Mutating a nanobody against the cyclin-dependent kinases regulatory subunit

The target is the cyclin-dependent kinases regulatory subunit from Sarcopterygii: MAHKQIYYSDKYCDENYEYRHVMLPRELSKQVPKTHLMTEEEWRRLGVQQSLGWVHYMIHEPEPHILLFRRPLPKGQQK

The starting nanobody, numbered sequentially along its chain, is: ELQLVESGGGLVQAGGSLTVSCAASGFTVNSRAMGWSRQAPGKERELVAAINLGGPTKYADTVKGRFTISRDNAKNTLYLQMNSLKPEDTAMYYCAATGPLGVGWRLSKYAYWGQGTQVTVSG

Backbone model:
């Protein structure tokens, strides 16, 4: 179970959004705010590396080391 | 150790409704992508519904509009509500979960499986 890296899920889509979840190492998860959704600057400061447009859209309270991201999908692009 | 136990299967008349349940242990149901698959005699297992972290869902075309996947985090349970049942929905229904990084849109991503619950739809 020991890991020291940030792990990134494959992307997944519904009709309107592209999604990804990101798993933090335990020590890094202690820096995740419990009371607000992180801005792009905040999650990049934690070391999360991904392209533009991703929004931290939901706090995953039972497992705070898992961050939930989504971004809008253009109507003509499907994944 | 992760365990998935299905229940709620049974015999139902065509046009009827049924809810099957999947009790999870060893993980929280909202920490994994989860899904329901089914296998009728002589047929390959097919994914019928999936729910990913945060709530996004996907359904097989054959069940869209009739089936609803959901989960209850307080009871640590996954559900499949099946309405407008047809004889071709007769199958063994299996609950499944991915690993922590998995995405539940494809059967190959599911690492953990229950033993199944039989749903039989009579005409």
């Amino acid at each position: 179970m020991a890991h020291k890296q940030i792990y990134y899920s494959d992307k997944y889509c519904d009709e309107n959004y592209e999604y990804r979840h990101v798993m933090l190492p335990r020590e890094l998860s202690k820096q995740v705010p419990k009371t607000h959704l992180m801005t792009e600057e905040e999650w990049r400061r934690l070391g999360v590396q991904q392209s533009l447009g991703w929004v931290h859209y939901m706090i995953h309270e039972p497992e705070p080391h898992i961050l939930l991201f989504r971004r809008p999908l253009p109507k003509g692009q499907q994944k | 150790e992760l365990q998935l136990v299905e229940s709620g299967g049974g015999l139902v008349q065509a046009g009827g409704s049924l809810t099957v349940s999947c009790a999870a242990s060893g993980f929280t149901v909202n920490s994994r992508a989860m899904g329901w698959s089914r296998q009728a005699p002589g047929k390959e297992r097919e994914l019928v519904a999936a729910i990913n972290l945060g709530g996004p869902t996907k359904y097989a075309d054959t069940v869209k509009g009739r089936f609803t996947i959901s989960r209850d985090n307080a009871k640590n349970t996954l559900y499949l509500q099946m309405n407008s049942l047809k004889p071709e929905d007769t199958a063994m229904y299996y609950c499944a979960a991915t690993g922590p990084l998995g995405v539940g849109w494809r059967l190959s991503k599911y690492a953990y499986w229950g033993q199944g619950t039989q749903v039989t739809v009579s005409g």

All structures and binding outcomes here are predictions, with no experimental measurements behind them.

The first variant puts methionine in place of the binder's Gly54 in CDR2, with isoleucine in place of Leu101 and lysine in place of Val103 in CDR3. Predicted binding is weaker. Leu101 originally rests against target Tyr7 and Met23, and Val103 against target Asp10 and Tyr12. The variant cannot be placed reliably, so its new contacts are unknown.

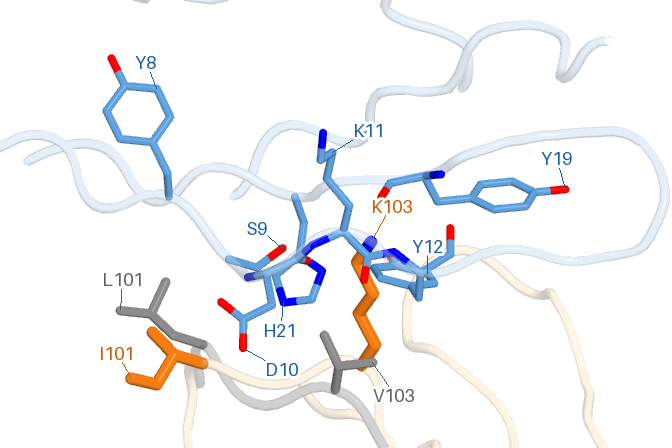
Ile101 and Lys103 overlaid on the earlier pose near target Asp10, Tyr12 and His21, with old side chains gray, new ones orange and target residues blue. Each close-up shows one of several predicted models, with close polar atoms joined by dashes; the text follows the consensus of the predictions, so the two can differ.

Again from the starting design, arginine in place of Ser31 in CDR1 and aspartate in place of Leu53 in CDR2 lower predicted affinity. Ser31 had touched target Glu63, while Leu53 lay against target His21, Ile66 and Leu68. No dependable pose emerges, but a carboxylate would plausibly be costly on that largely nonpolar strand surface.

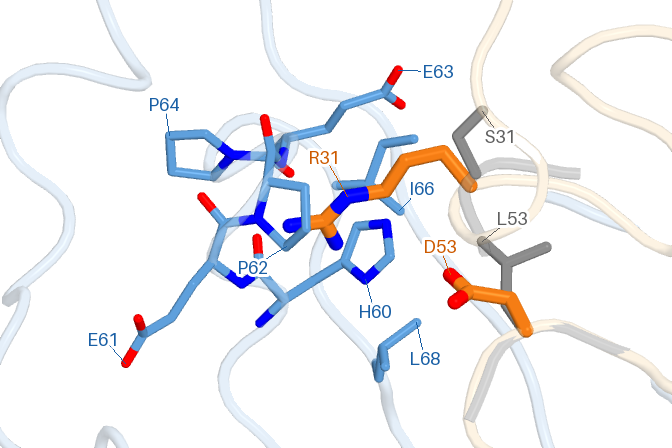
Asp53 and Arg31 overlaid on the earlier pose near target Glu63, Ile66 and Leu68.

Phenylalanine in place of Asn52 in CDR2, with arginine in place of Trp105 in CDR3, is predicted to be beneficial. Both new side chains lie against target Tyr12. Asn52 did too, but a ring may suit the tyrosine better, while position 105 gives up a hydrogen bond to the backbone of target Cys13. This becomes the best design so far.

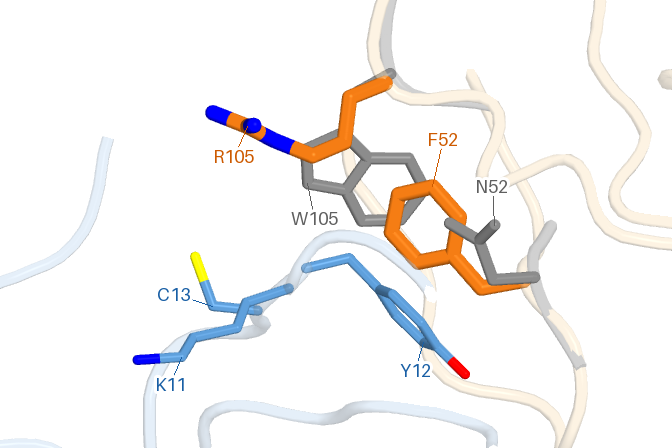
Arg105 and Phe52 with target Lys11, Tyr12 and Cys13.

On that background, isoleucine in place of Val103 and tryptophan in place of Arg105 underperform in silico. Ile103 adds target Lys11 to valine's contacts, but the restored tryptophan finds no lasting partner. Losing arginine's contact with target Tyr12 may outweigh the gain.

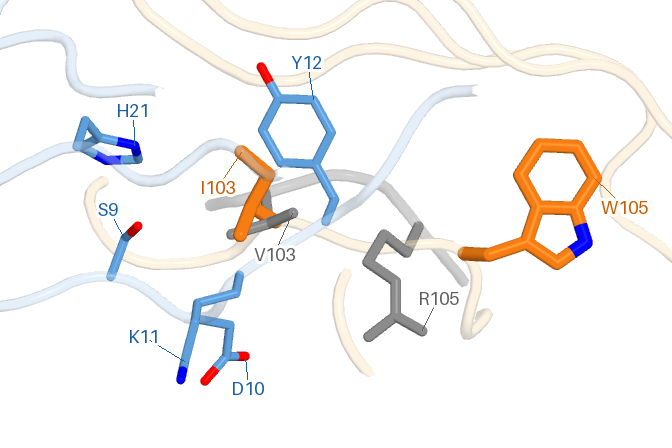
Ile103 and Trp105 with target Asp10, Lys11 and Tyr12.

With phenylalanine in place of Pro56 in CDR2 and histidine in place of Val103, predicted binding is much weaker. Pro56 had rested on target Tyr19, and Val103 on target Asp10 and Tyr12. The larger rings may not fit, though the pose is too uncertain to tell.

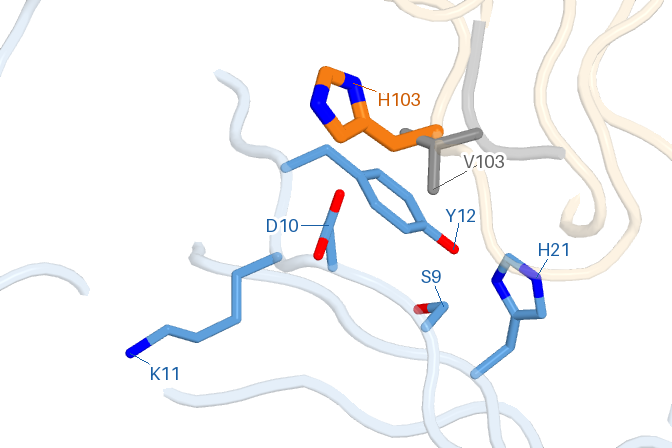
His103 with target Asp10, Tyr12 and His21.

Arginine in place of Pro100 and tyrosine in place of Gly102, both in CDR3, make the nanobody far less likely to bind, by the model. The old residues only graze target Ile66 and His21, respectively, and the variant has no reliable pose. With so little contact to lose, crowding or an altered loop shape seems the likelier cause.

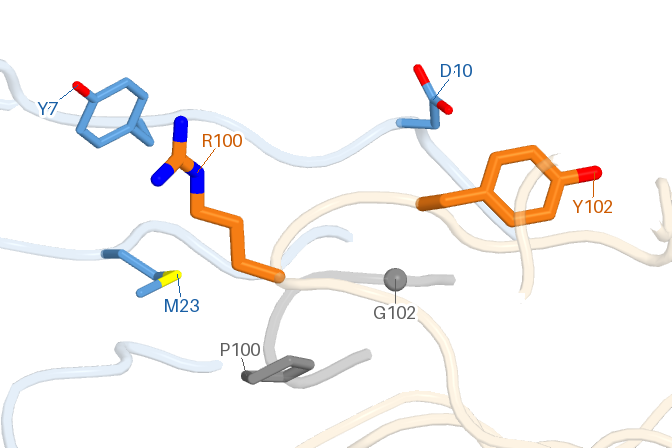
Arg100 and Tyr102 with target Tyr7, Asp10 and Met23.

Phenylalanine in place of both Leu53 and Leu101 gives lower predicted affinity. Phe53 still meets target His21, and Phe101 still meets target Tyr7 and Met23. The backbone hydrogen bond from position 101 moves from target His21 to Tyr7, however, suggesting a shifted loop.

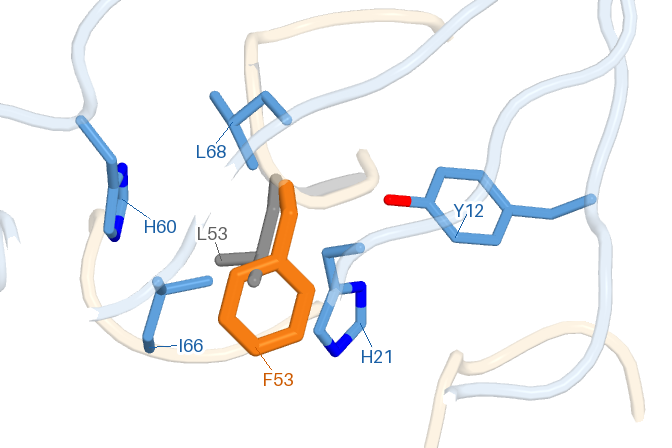
Phe53 with target His21, Ile66 and Leu68.

Isoleucine in place of Phe52, together with tyrosine in place of Leu101, is predicted to be strongly deleterious. These mutations disturb both the ring on target Tyr12 and the leucine on target Tyr7 and Met23. Without a trustworthy pose, the contacts cannot say which matters more.

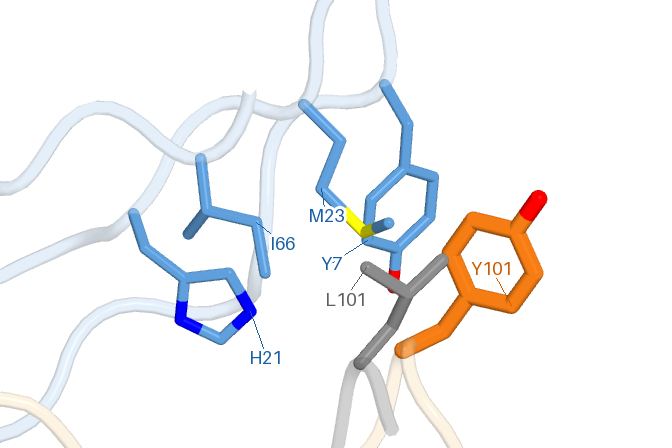
Tyr101 with target Tyr7, His21 and Met23.

The next variant has phenylalanine in place of both Leu101 and Arg105, and it underperforms in silico. Phe101 stays against target Tyr7 and Met23 but loses the backbone hydrogen bond to His21, and Phe105 fails to hold target Tyr12. A salt bridge regained between binder Lys109 and target Asp10 apparently does not compensate.

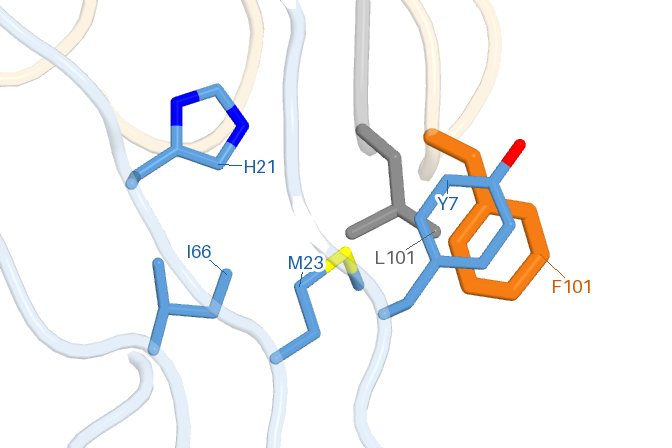
Phe101 with target Tyr7, His21 and Met23.

Glycine in place of Arg32 in CDR1 and arginine in place of Pro100 raise predicted affinity. Position 32 has no stable target contact either way, whereas Arg100 forms a salt bridge with target Glu63. That charge pair is the likely gain, which casts suspicion on Tyr102 in the earlier Arg100 variant. Both mutations are carried forward.

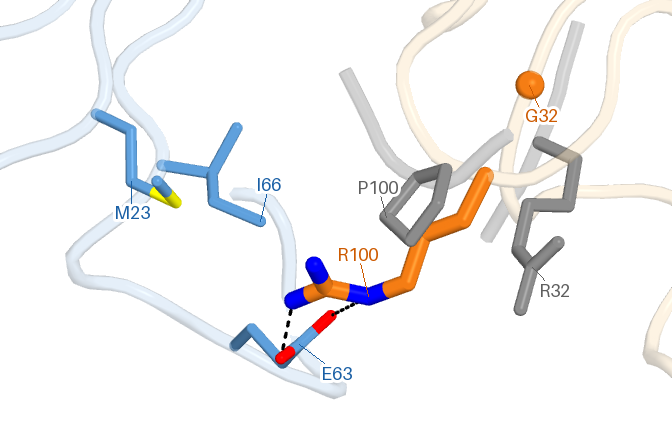
Arg100 and Gly32 with target Met23, Glu63 and Ile66.

With methionine in place of Phe52 and phenylalanine in place of Val103, predicted affinity is much lower. Both old residues had leaned on target Tyr12, and no convincing pose remains. Removing a ring at 52 and adding bulk at 103 could each spoil that fit.

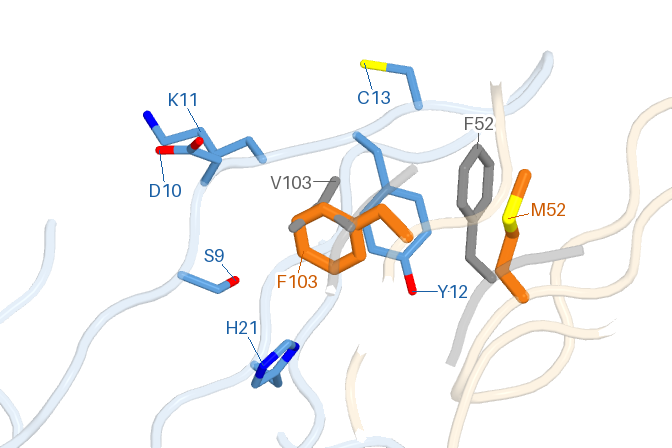
Phe103 and Met52 with target Asp10, Tyr12 and Cys13.

Leucine in place of Phe52, with phenylalanine in place of both Leu53 and Leu101, greatly weakens predicted binding. In the best design so far, Phe52 covers target Tyr12 and the two leucines cover target His21, Met23, Ile66 and Leu68. The variant is still hydrophobic yet cannot be placed with confidence, suggesting that shape matters here.

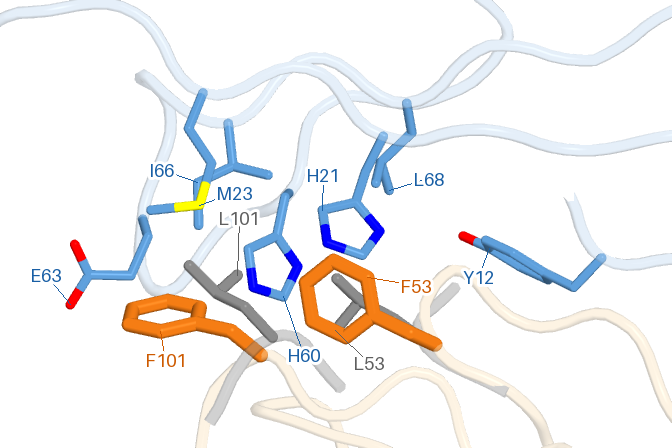
Phe53 and Phe101 with target His21, Met23, Ile66 and Leu68.

A variant with asparagine in place of Leu53, tyrosine in place of Leu101 and isoleucine in place of Val103 underperforms badly in silico. Its pose is unresolved, but swapping both leucines for more polar side chains plausibly weakens packing on the same target strands.

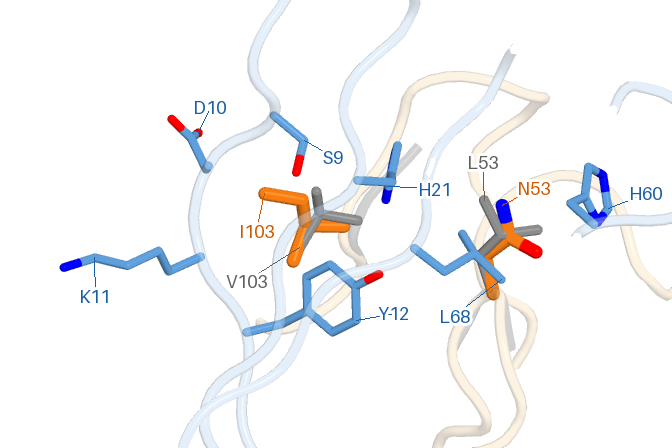
Asn53 and Ile103 overlaid on the earlier pose near target Tyr12, His21 and Leu68.

Asparagine in place of Phe52, lysine in place of Arg100 and phenylalanine in place of Leu101 are together predicted to be deleterious. Asn52 still touches target Tyr12, Lys100 keeps the bridge to Glu63, and Phe101 spreads over more of the target. The cost may lie elsewhere: binder Leu53 leaves target Leu68, Arg105 leaves target Tyr12, and framework Lys64 loses its salt bridge to target Glu15.

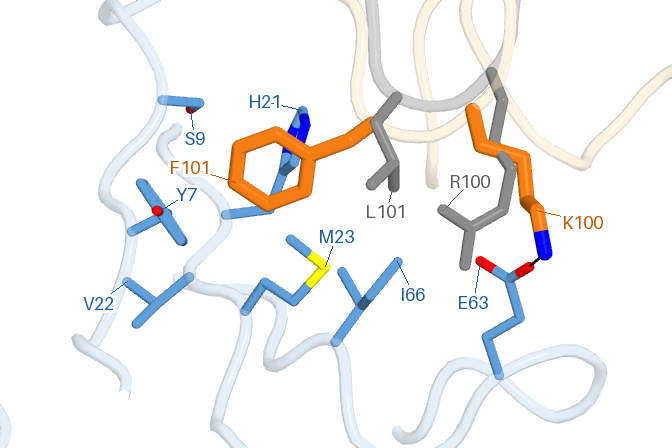
Phe101 and Lys100 with target Tyr7, His21, Met23 and Glu63.

With arginine in place of Gly32, glycine in place of Val103 and lysine in place of Ala111 in CDR3, predicted binding is stronger. Neither Arg32 nor Lys111 holds the target, and Gly103 only brushes target Asp10 and Tyr12. The glycine may let the loop resettle: Leu101 trades target Ile66 for Tyr7 and Ser9, and Arg100 takes over the backbone hydrogen bond to target His21. All three mutations enter the best design so far.

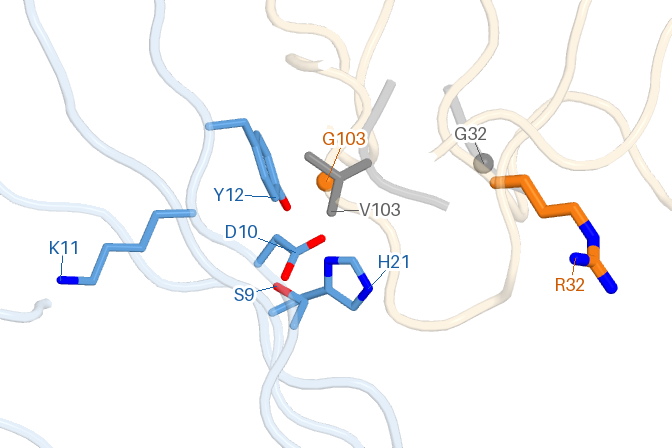
Gly103 and Arg32 with target Asp10, Tyr12 and His21.

Phenylalanine in place of Leu101 and glutamate in place of Lys109 in CDR3 make binding less likely, by the model. Lys109 had paired with target Asp10, and glutamate puts a presumably repulsive negative charge there. Position 101 loses target Ser9 and its backbone hydrogen bond with Asp10, while Arg100 loses its bonds to target His21 and Glu63.

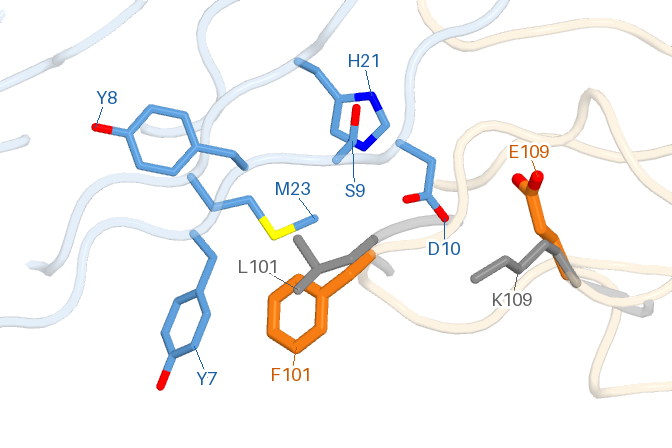
Phe101 and Glu109 with target Tyr7, Asp10 and Met23.

Histidine in place of Thr57 in CDR2 and tyrosine in place of Arg100 sharply lower predicted affinity. Position 57 has only a glancing contact with target Asp14 to lose. Tyr100 keeps the backbone bond to target His21 and the packing on Met23 but cannot form the salt bridge with Glu63, which points to the value of the charge. Binder Leu101 also leaves target Ser9 and Met23, and Lys64 leaves target Glu15.

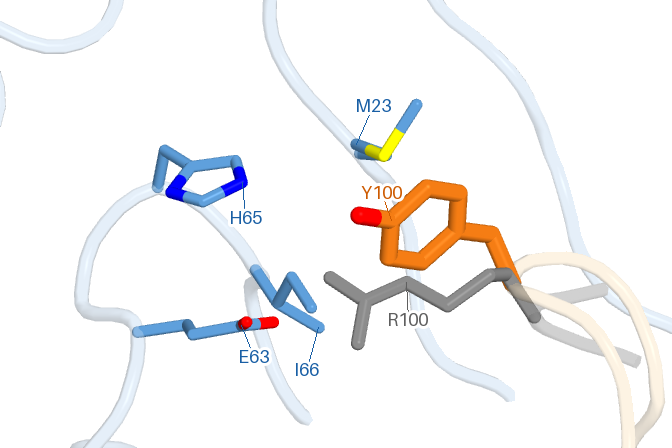
Tyr100 with target Met23, Glu63 and Ile66.

Phenylalanine in place of Leu101, this time with alanine in place of Gly103, underperforms in silico. Ala103 restores packing against target Asp10 and Tyr12, but the backbone hydrogen bonds from position 101 to target Asp10 and from Arg100 to target His21 disappear. The extra bulk may unseat the loop.

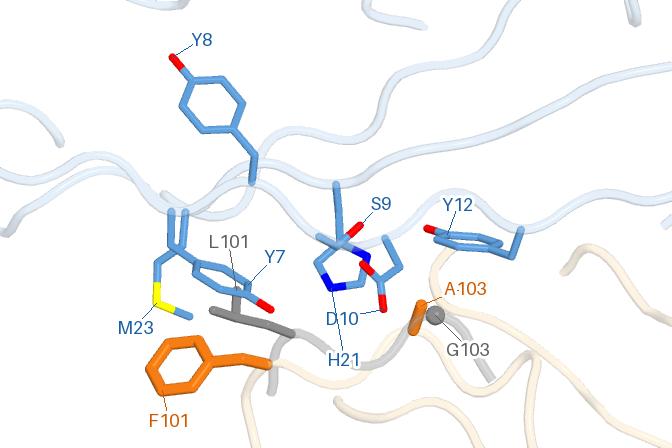
Phe101 and Ala103 with target Tyr7, Asp10, Tyr12 and Met23.

Arginine in place of Gly54 and aspartate in place of Gly102 leave predicted binding far weaker. Arg54 settles against target Met58 and Leu68, which glycine hardly reached, but Asp102 sits close to target Asp10 and probably repels it. The backbone bond to that target residue passes from Leu101 to Gly103, and binder Lys64 loses target Glu15.

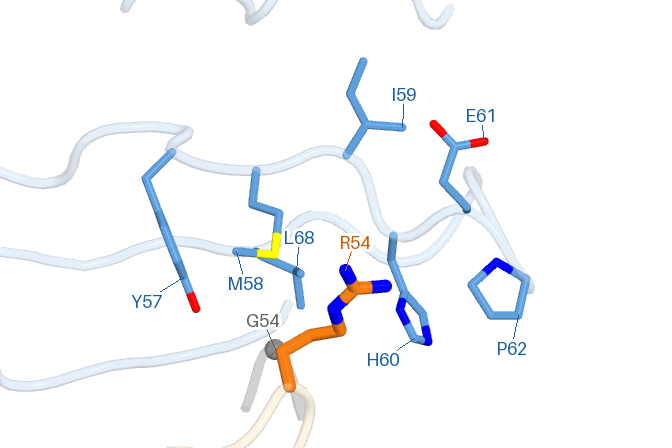
Arg54 with target Tyr57, Met58 and Leu68.

The best design overall carries Phe52, Arg100, Gly103, Arg105 and Lys111, and its predicted binding is far stronger than the starting design's, with a confidently modelled interface: ELQLVESGGGLVQAGGSLTVSCAASGFTVNSRAMGWSRQAPGKERELVAAIFLGGPTKYADTVKGRFTISRDNAKNTLYLQMNSLKPEDTAMYYCAATGRLGGGRRLSKYKYWGQGTQVTVSG

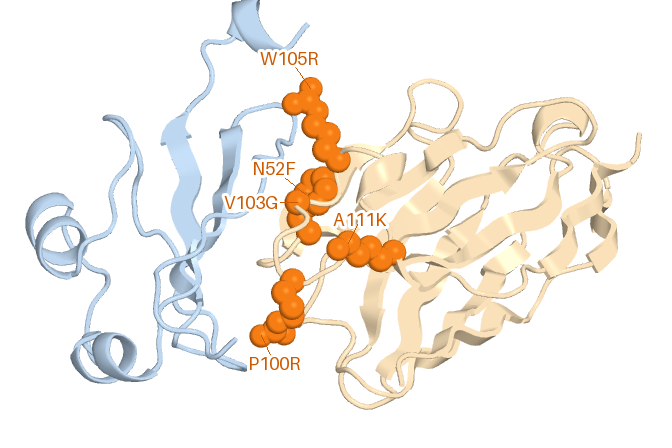
The final complex, with the target pale blue, the binder pale orange and side chains that differ from the start as orange spheres.

Since mutations always came in groups, preferences at single positions are inferences. The predictions favor a binder that holds target Tyr12 with phenylalanine at 52 and arginine at 105, and keeps Pro56 on target Tyr19. They favor leucine at 53, against target His21, His60 and Leu68, and at 101, against target Tyr7, Ser9 and Met23. Around this packing, positive side chains meet the target's acids: Arg100 with Glu63, Lys109 with Asp10 and Lys64 with Glu15. Glycines at 102 and 103 may help the CDR3 backbone bond to target His21 and Asp10.

The predictions disfavor negative charge at binder positions 102 and 109, polar or aromatic replacements for Leu53, aromatic rings at 100 or 101, and large side chains at 102 or 103. Added contact at one position is not enough when the surrounding hydrogen bonds and salt bridges are lost.